The target was an HhH-GPD domain-containing protein.

Target sequence: MAKNIALYLSTLDEDDKRALRRWASSSKLENWRDDPIGRIKGVGIVTFQYLRMMGGIDTVMPDKIVKRVINGILREAGMEPVEDDIEFIRKAENIAISCGYRPIELCWMTWLVQQEGKKMRMEKYSDLLQNI

Starting binder: QKYKNKIAKIDLDNGERTVIIDGEEFEVMGQGETSDGEKVVFIRNSDDTILRAEYDPETKTIKIEYEIEDPESLEKITEFINALDKLRALQ

The predicted pose of the binder on its target:
């Protein structure tokens, strides 16, 4: 997985950071499995979104913590939870924007409420902010 | 679909946050870009009608895409998210 991602990115730019930004800026959520990175064995939607965020895209990872907290909020507000990851990402982006937050901020808030994986996600958030 | 496809002028890049649509005043609730590159804005009037619109920075216009069906549920969601943000600020 990581080797094949690095091999693809090296075809875009010799600088790893520039290559990642170049790929991410043209990547799309629609048909993500057909994307040169999305088609790599072992790359699921959570990894795909993480890589896009590392490349500077302000978006949402549909991991278990983010989905649990946001779907919990939807239920408390009388709305149906969203289980499909693509629908979830799009719903969560619109929710964040409508409330005046960046999608990445919404992700950060969700695991501040949940202790599971908090330290690891705080480190990821700090790294992503340097790139977004 | 009272507001769908209506077009109105607003220069979001110059800090304007009020738009008039058919004589009704709307205020910007939030704006951003989706991960598919769509520039979106949410606007609300005094009757709590909430609209999602696409922003065109070249023409300084918005085009109304749809009305939010359940503004009360969105308000509750907003309250919960604001509560989450307060927890973030304690970090």
């Amino acid at each position: 997985m990581a080797k094949n991602i690095a091999l693809y990115l090296s075809t875009l730019d010799e600088d790893d950071k520039r290559a990642l930004r170049r790929w991410a800026s043209s990547s799309k959520l629609e048909n993500w499995r057909d994307d040169p990175i999305g088609r790599i064995k072992g790359v699921g939607i959570v990894t795909f979104q993480y890589l896009r965020m590392m490349g500077g895209i302000d978006t949402v990872m549909p991991d278990k913590i983010v989905k649990r907290v946001i779907n919990g909020i939807l239920r408390e507000a009388g709305m149906e939870p969203v289980e499909d990851d693509i629908e979830f990402i799009r719903k969560a982006e619109n929710i964040a924007i409508s409330c005046g937050y960046r999608p990445i901020e919404l992700c950060w808030m969700t695991w501040l409420v949940q202790q599971e994986g908090k330290k690891m996600r705080m480190e990821k958030y700090s790294d992503l902010l340097q790139n977004i | 679909q009272k507001y769908k496809n209506k077009i109105a002028k607003i220069d979001l890049d110059n800090g304007e946050r009020t738009v008039i649509i058919d004589g009704e005043e709307f205020e910007v609730m939030g704006q951003g870009e989706t991960s598919d590159g769509e520039k979106v804005v949410f606007i609300r009037n005094s009757d709590d009608t909430i609209l999602r619109a696409e922003y065109d920075p070249e023409t300084k216009t918005i085009k109304i895409e749809y009305e939010i069906e359940d503004p009360e549920s969105l308000e509750k969601i907003t309250e919960f998210i604001n509560a989450l943000d307060k927890l973030r600020a304690l970090q």

All structures, and every gain, loss or tie in binding described here, were computed rather than measured.

## Variant 1: Q31M/I81M

With Q31M/I81M, the binder was expected to bind less tightly than its parent, the starting design. Binder I81, in helix 1, had packed against target Y101 and L106, while Q31, in strand 3, only grazed target I97. The variant could not be placed reliably. Flexible methionine may have filled the I81 site less snugly, although Q31M could also have been responsible.

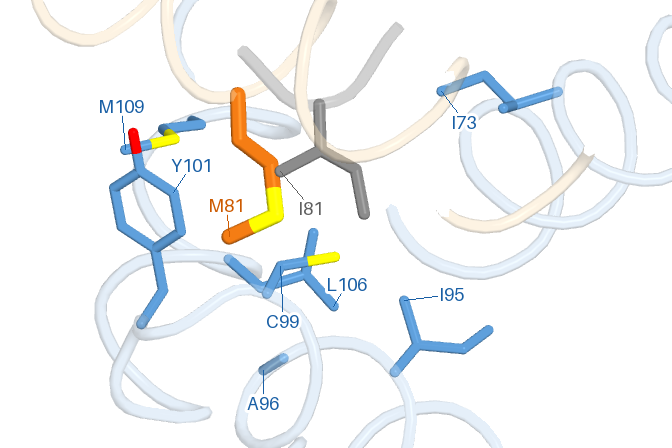
I81M near target I73, Y101 and L106, with the old side chain gray, the new one orange and target residues blue. Dashes in these pictures mark polar contacts in a single prediction; the text counts only contacts that most of the models share.

## Variant 2: M29V/L84K

If the binder took on M29V/L84K, its complex was predicted to form much less readily. Binder M29, in strand 3, had skimmed target S98 and G100, and loop residue L84 had rested on target M109 and V113. No dependable binding geometry emerged. A charge beside those greasy side chains was one plausible cost.

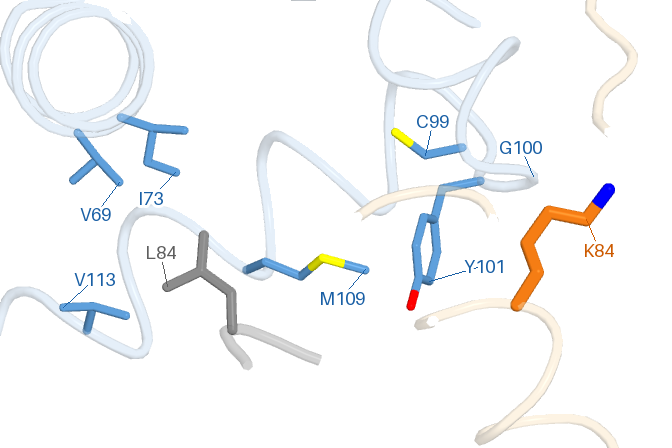
L84K overlaid on the parent's pose, near target M109 and V113.

## Variant 3: S35K/L84V

Variant S35K/L84V behaved computationally as a badly compromised binder, and its position on the target was uncertain. Binder loop residue S35 had hydrogen-bonded to target E93, made backbone hydrogen bonds to target R52 and E93, and packed on target T59. Lysine may have been too long for this site, while valine may have fitted target M109 and V113 poorly.

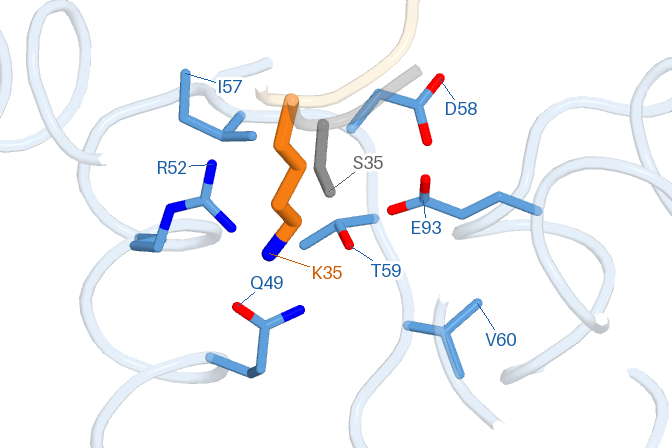
S35K overlaid on the parent's pose, near target R52, T59 and E93.

## Variant 4: F42L/R88Y

Scoring F42L/R88Y suggested much poorer binding, with no trustworthy model of the complex. Binder F42, in strand 4, had covered target N94, I97 and S98. Binder R88, in helix 2, had formed a salt bridge with target E105 and lain along W108, M109 and L112. The pair removed both an aromatic face and a charge, so the cost could not be assigned to either.

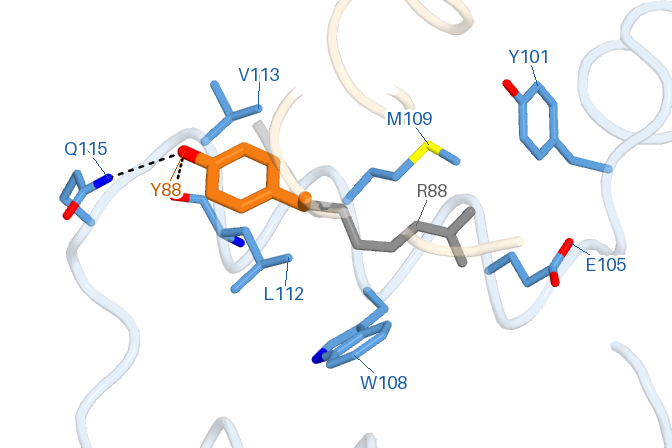
R88Y near target E105, W108, M109 and L112.

## Variant 5: M29Q/T78Y

With M29Q/T78Y, the binder was expected to bind more tightly. Where methionine had made only glancing contact, binder Q29 hydrogen-bonded to the backbone of target S98. In helix 1, binder T78 had packed on target C99; tyrosine kept that contact and also packed on and hydrogen-bonded to S98.

Binder D36 lost its hydrogen bond to the backbone of target L29, but the added bonding around S98 apparently outweighed this. Both substitutions were carried into the new parent.

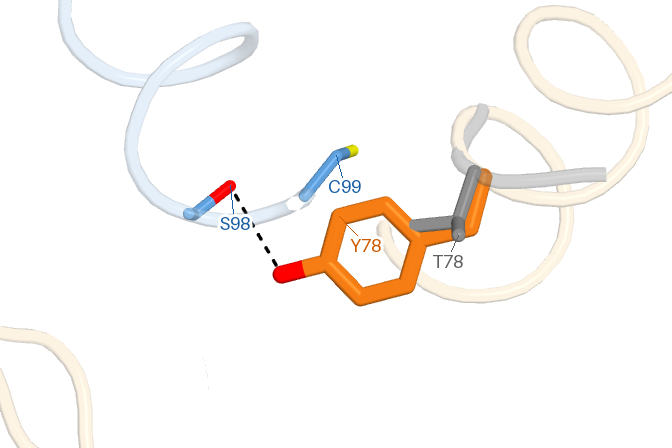
T78Y beside target S98 and C99.

## Variant 6: Y78L/I81F

If the parent underwent Y78L/I81F, the complex was predicted to form far less readily, and no convincing arrangement was found. Leucine could not supply binder Y78's hydrogen bond to target S98. Phenylalanine may also have crowded target Y101 and L106, where binder I81 had packed.

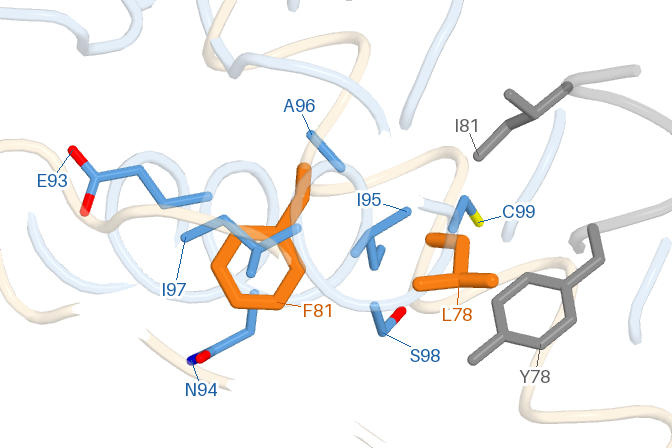
Y78L/I81F overlaid on the parent's pose, near target I95, S98 and C99.

## Variant 7: L74I

Variant L74I was modelled as a severely weakened binder with no reliable placement. Binder L74, in helix 1, had only brushed target S98, so the contacts did not explain so large a drop. Isoleucine branches close to the backbone and may have sat awkwardly in this helix.

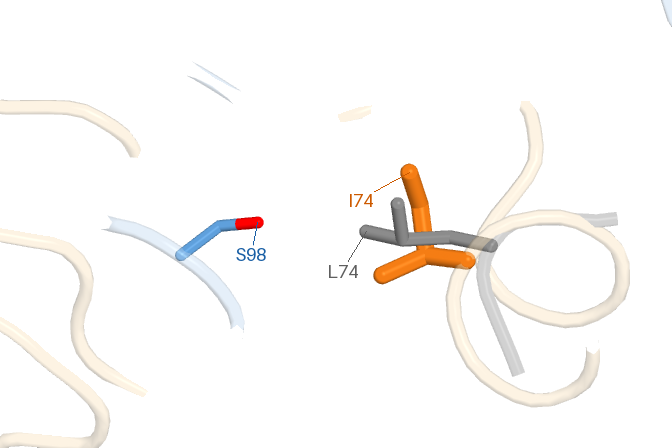
L74I beside target S98.

## Variant 8: L74H

Scoring L74H suggested better binding. Unlike leucine, binder H74 both packed on target S98 and hydrogen-bonded to it, although binder I77 lost its packing on target L74. A ring with polar nitrogens probably suited the small, polar serine better than either aliphatic side chain. As the only substitution, L74H could take the credit, and it joined the parent.

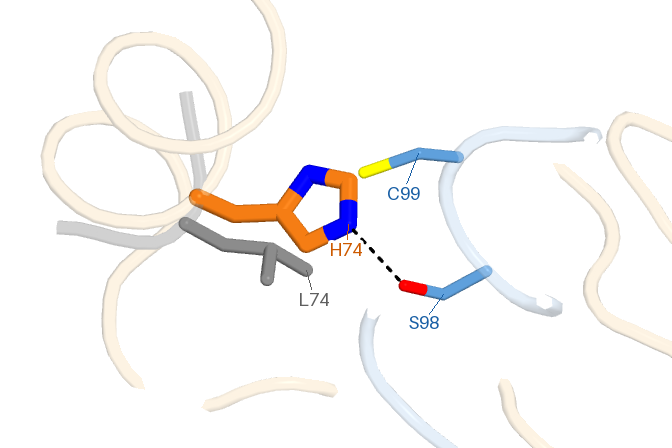
L74H beside target S98 and C99.

## Variant 9: G30S/S35D

With G30S/S35D, the binder was expected to bind much less tightly, and its docking was unresolved. Binder G30, in strand 3, had lightly touched target I97 and G100, perhaps leaving little room for a side chain. Binder S35 had packed on target L29 and hydrogen-bonded to T59 and E93. Aspartate would have put a like charge next to that glutamate.

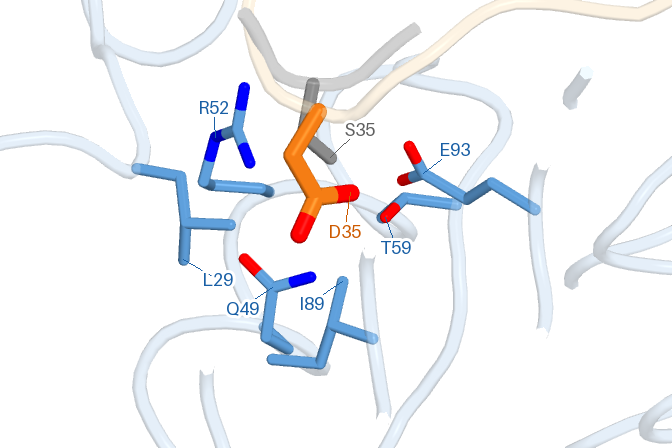
S35D overlaid on the parent's pose, near target L29, T59 and E93.

## Variant 10: G30L/L84W

If the binder carried G30L/L84W, the complex was predicted to form much less readily. Both substitutions added bulk, at binder position 30 near target I97 and G100, and at position 84 against target M109 and V113. Crowding at either site was plausible, but no dependable structure was available to show it.

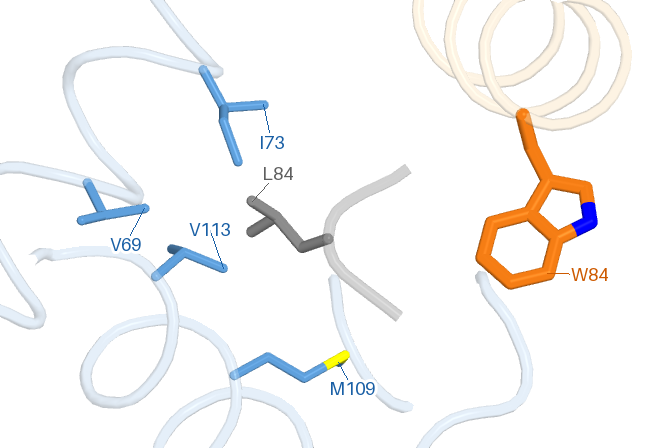
L84W overlaid on the parent's pose, near target M109 and V113.

## Variant 11: T34I/Y66A

Variant T34I/Y66A behaved as a greatly impaired binder in the predictions. In strand 3, binder I34 packed on target E93, which threonine had hardly reached. In strand 6, binder Y66 had grazed target N94, whereas alanine made no persistent contact. These small changes did not account for the drop. Perhaps the tyrosine supported the binder's fold, or a greasy neighbor suited the glutamate poorly.

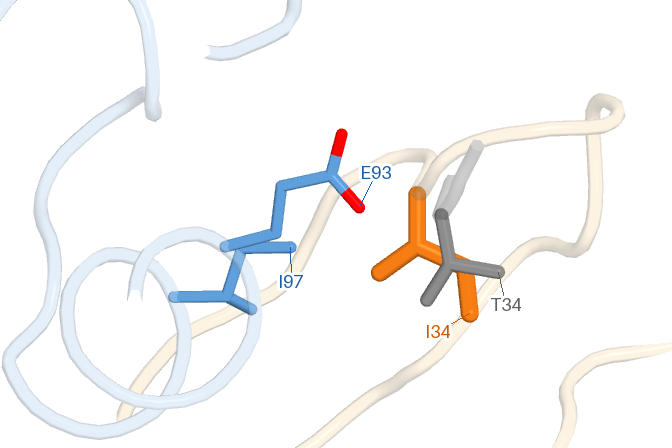
T34I near target E93 and I97.

## Variant 12: E33K/S73A

Scoring E33K/S73A suggested far poorer binding. Binder E33, in strand 3, had skimmed target D58 and I97, and lysine skimmed only I97. In helix 1, binder S73 had hydrogen-bonded to the backbone of target A77 and packed on M79; alanine merely brushed target I73, L74 and A77.

Binder I77 and F80 lost packing on target A77 and E76, respectively, and binder D36 switched its salt bridge from target R90 to target R52. Binder Y66 gained a hydrogen bond to target N94, and binder D70 gained packing on target M79. A shift of helix 1 may have cost more than these contacts repaid.

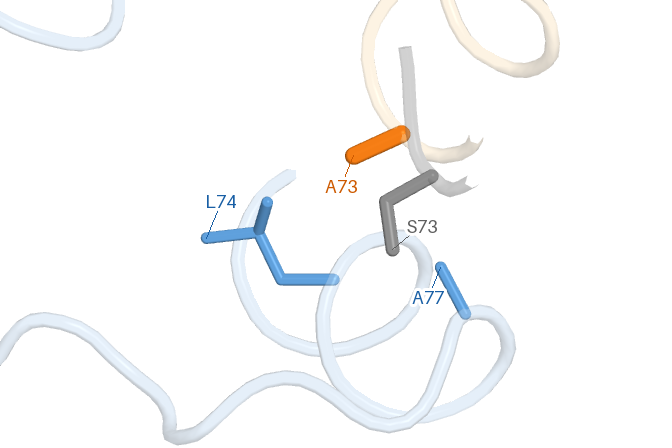
S73A near target L74 and A77, with the parent overlaid on the variant's pose.

## Variant 13: G32P/F80L

With G32P/F80L, the binder was expected to bind far less tightly, and it had no clear position on the target. Binder G32 had lain just within reach of target I97, and proline may have distorted its strand. Leucine also offered less surface than binder F80, which had packed from helix 1 onto target I73 and E76.

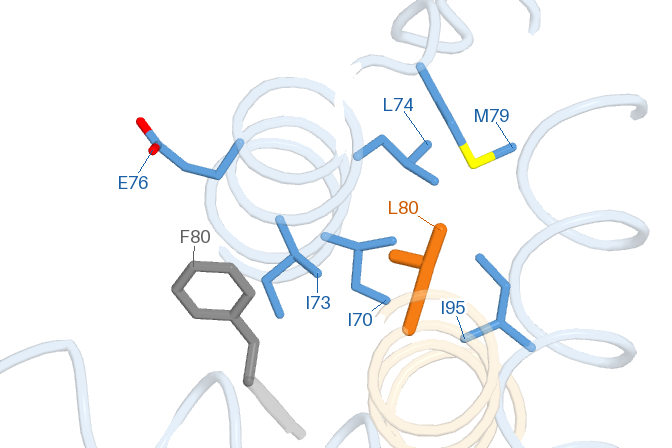
F80L overlaid on the parent's pose, near target I73 and E76.

## Variant 14: S35T/R52W

If the binder underwent S35T/R52W, the complex was predicted to form much less readily, with its geometry left in doubt. Binder R52, in strand 5, had hydrogen-bonded to target N94, a reach that rigid tryptophan might not match. Threonine kept binder S35's hydroxyl, but its extra methyl may have crowded target T59 and E93.

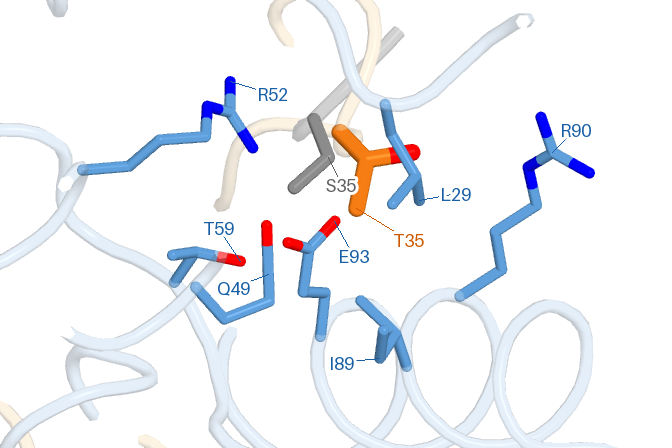
S35T overlaid on the parent's pose, near target L29, T59 and E93.

## Variant 15: L84N/R88Q

Variant L84N/R88Q was modelled as an improved binder. Binder N84 kept leucine's packing on target M109 but gave up V113. Binder Q88 made no lasting contact, where arginine had packed on target W108, M109 and L112. Binder S73 also let go of target A77 and M79, and binder I77 left A77.

Hydrogen bonds appeared elsewhere, from binder Q29 to target S98, from binder Y66 to target N94, and from the backbone of binder D36 to target K28. The local contacts did not explain the gain; the pair may have let the whole binder settle differently. Both substitutions were kept.

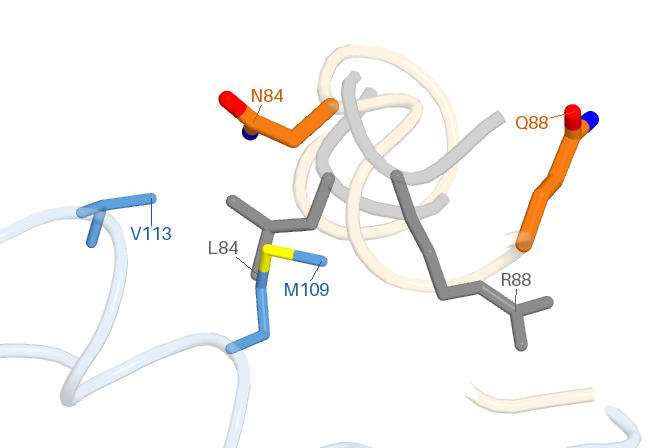
L84N/R88Q near target M109 and V113, with the parent overlaid on the variant's pose.

## Variant 16: G30P/F42Y

Scoring G30P/F42Y suggested much poorer binding and gave no reliable complex. Binder G30 had sat close to target I97, S98 and G100, where proline could have both crowded the surface and bent the strand. Tyrosine added a hydroxyl to binder F42's ring, possibly without room for it against target N94, I97 and S98.

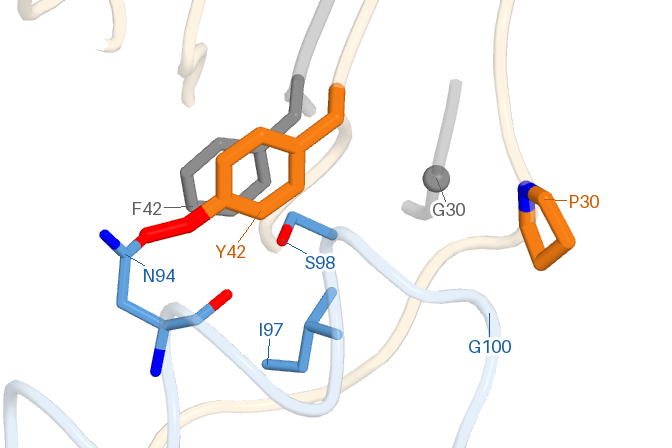
G30P/F42Y near target N94, I97, S98 and G100.

## Variant 17: F42M

With F42M alone, the binder was expected to bind much less tightly. Methionine still packed on target N94, I97 and S98, but hydrogen bonds from binder Q29 to target S98 and from binder S35 to target T59 disappeared. Phenylalanine's exact shape probably helped hold the sheet in position, so touching the same residues was not enough.

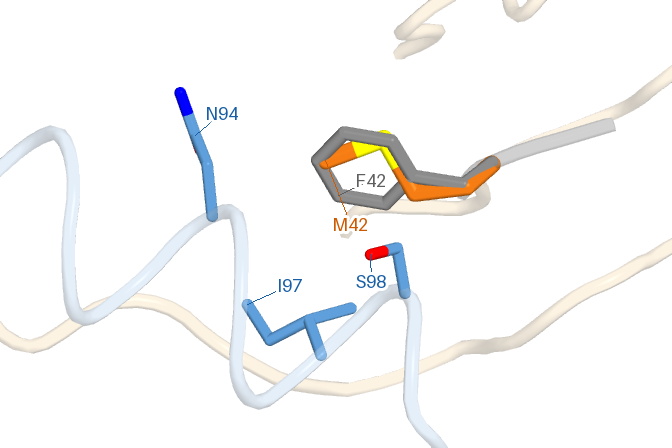
F42M against target N94, I97 and S98.

## Variant 18: Q31E/R52H

If the parent took on Q31E/R52H, the complex was predicted to form far less readily, and no credible placement emerged. Glutamate put a charge at binder position 31, which had grazed hydrophobic target I97. Histidine may have been too short to preserve binder R52's hydrogen bond to target N94.

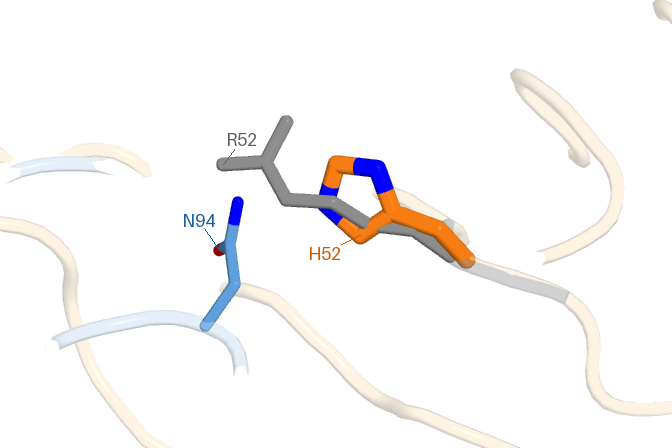
Binder substitution R52H near target N94.

## The final design

The best design was variant 15, which carried M29Q/L74H/T78Y/L84N/R88Q. It was predicted to bind far better than the start, with a confidently modelled interface.

Final sequence: QKYKNKIAKIDLDNGERTVIIDGEEFEVQGQGETSDGEKVVFIRNSDDTILRAEYDPETKTIKIEYEIEDPESHEKIYEFINANDKLQALQ

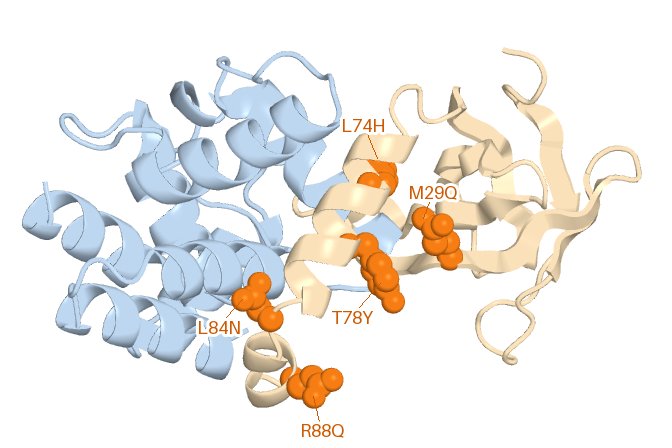
The final complex, with the target pale blue, the binder pale orange and the substituted side chains as orange spheres.

## What the predictions favored

Around target S98, the predictions favored side chains able to hydrogen-bond. Binder Q29 and H74 both bonded to it in the final model, while Y78 ended up packing on target C99 and Y101. Binder R52 and Y66 supplied hydrogen bonds to target N94. In the loop, small, polar binder S35 engaged target R52, T59 and E93, and acidic D36 paired with target R90. Binder D70 similarly paired with target K91.

The hydrophobic contacts appeared to need a close fit. Binder V40 and F42 covered target I97. From helix 1, binder I77, F80 and I81 packed into a surface including target I73, I95, Y101, L106 and M109. Further along, neutral, polar N84 and Q88 were favored as a pair, while binder K86, L87, L90 and Q91 contacted target E105, W108 and L112.

The clearest substitutions to avoid were F42M and L74I, each predicted to be very costly alone. Every replacement of binder G30, Q31, S35, R52 or I81 also fared worse, as did lysine, valine or tryptophan at position 84. Those all came with a second substitution, so they were cautions rather than firm rules.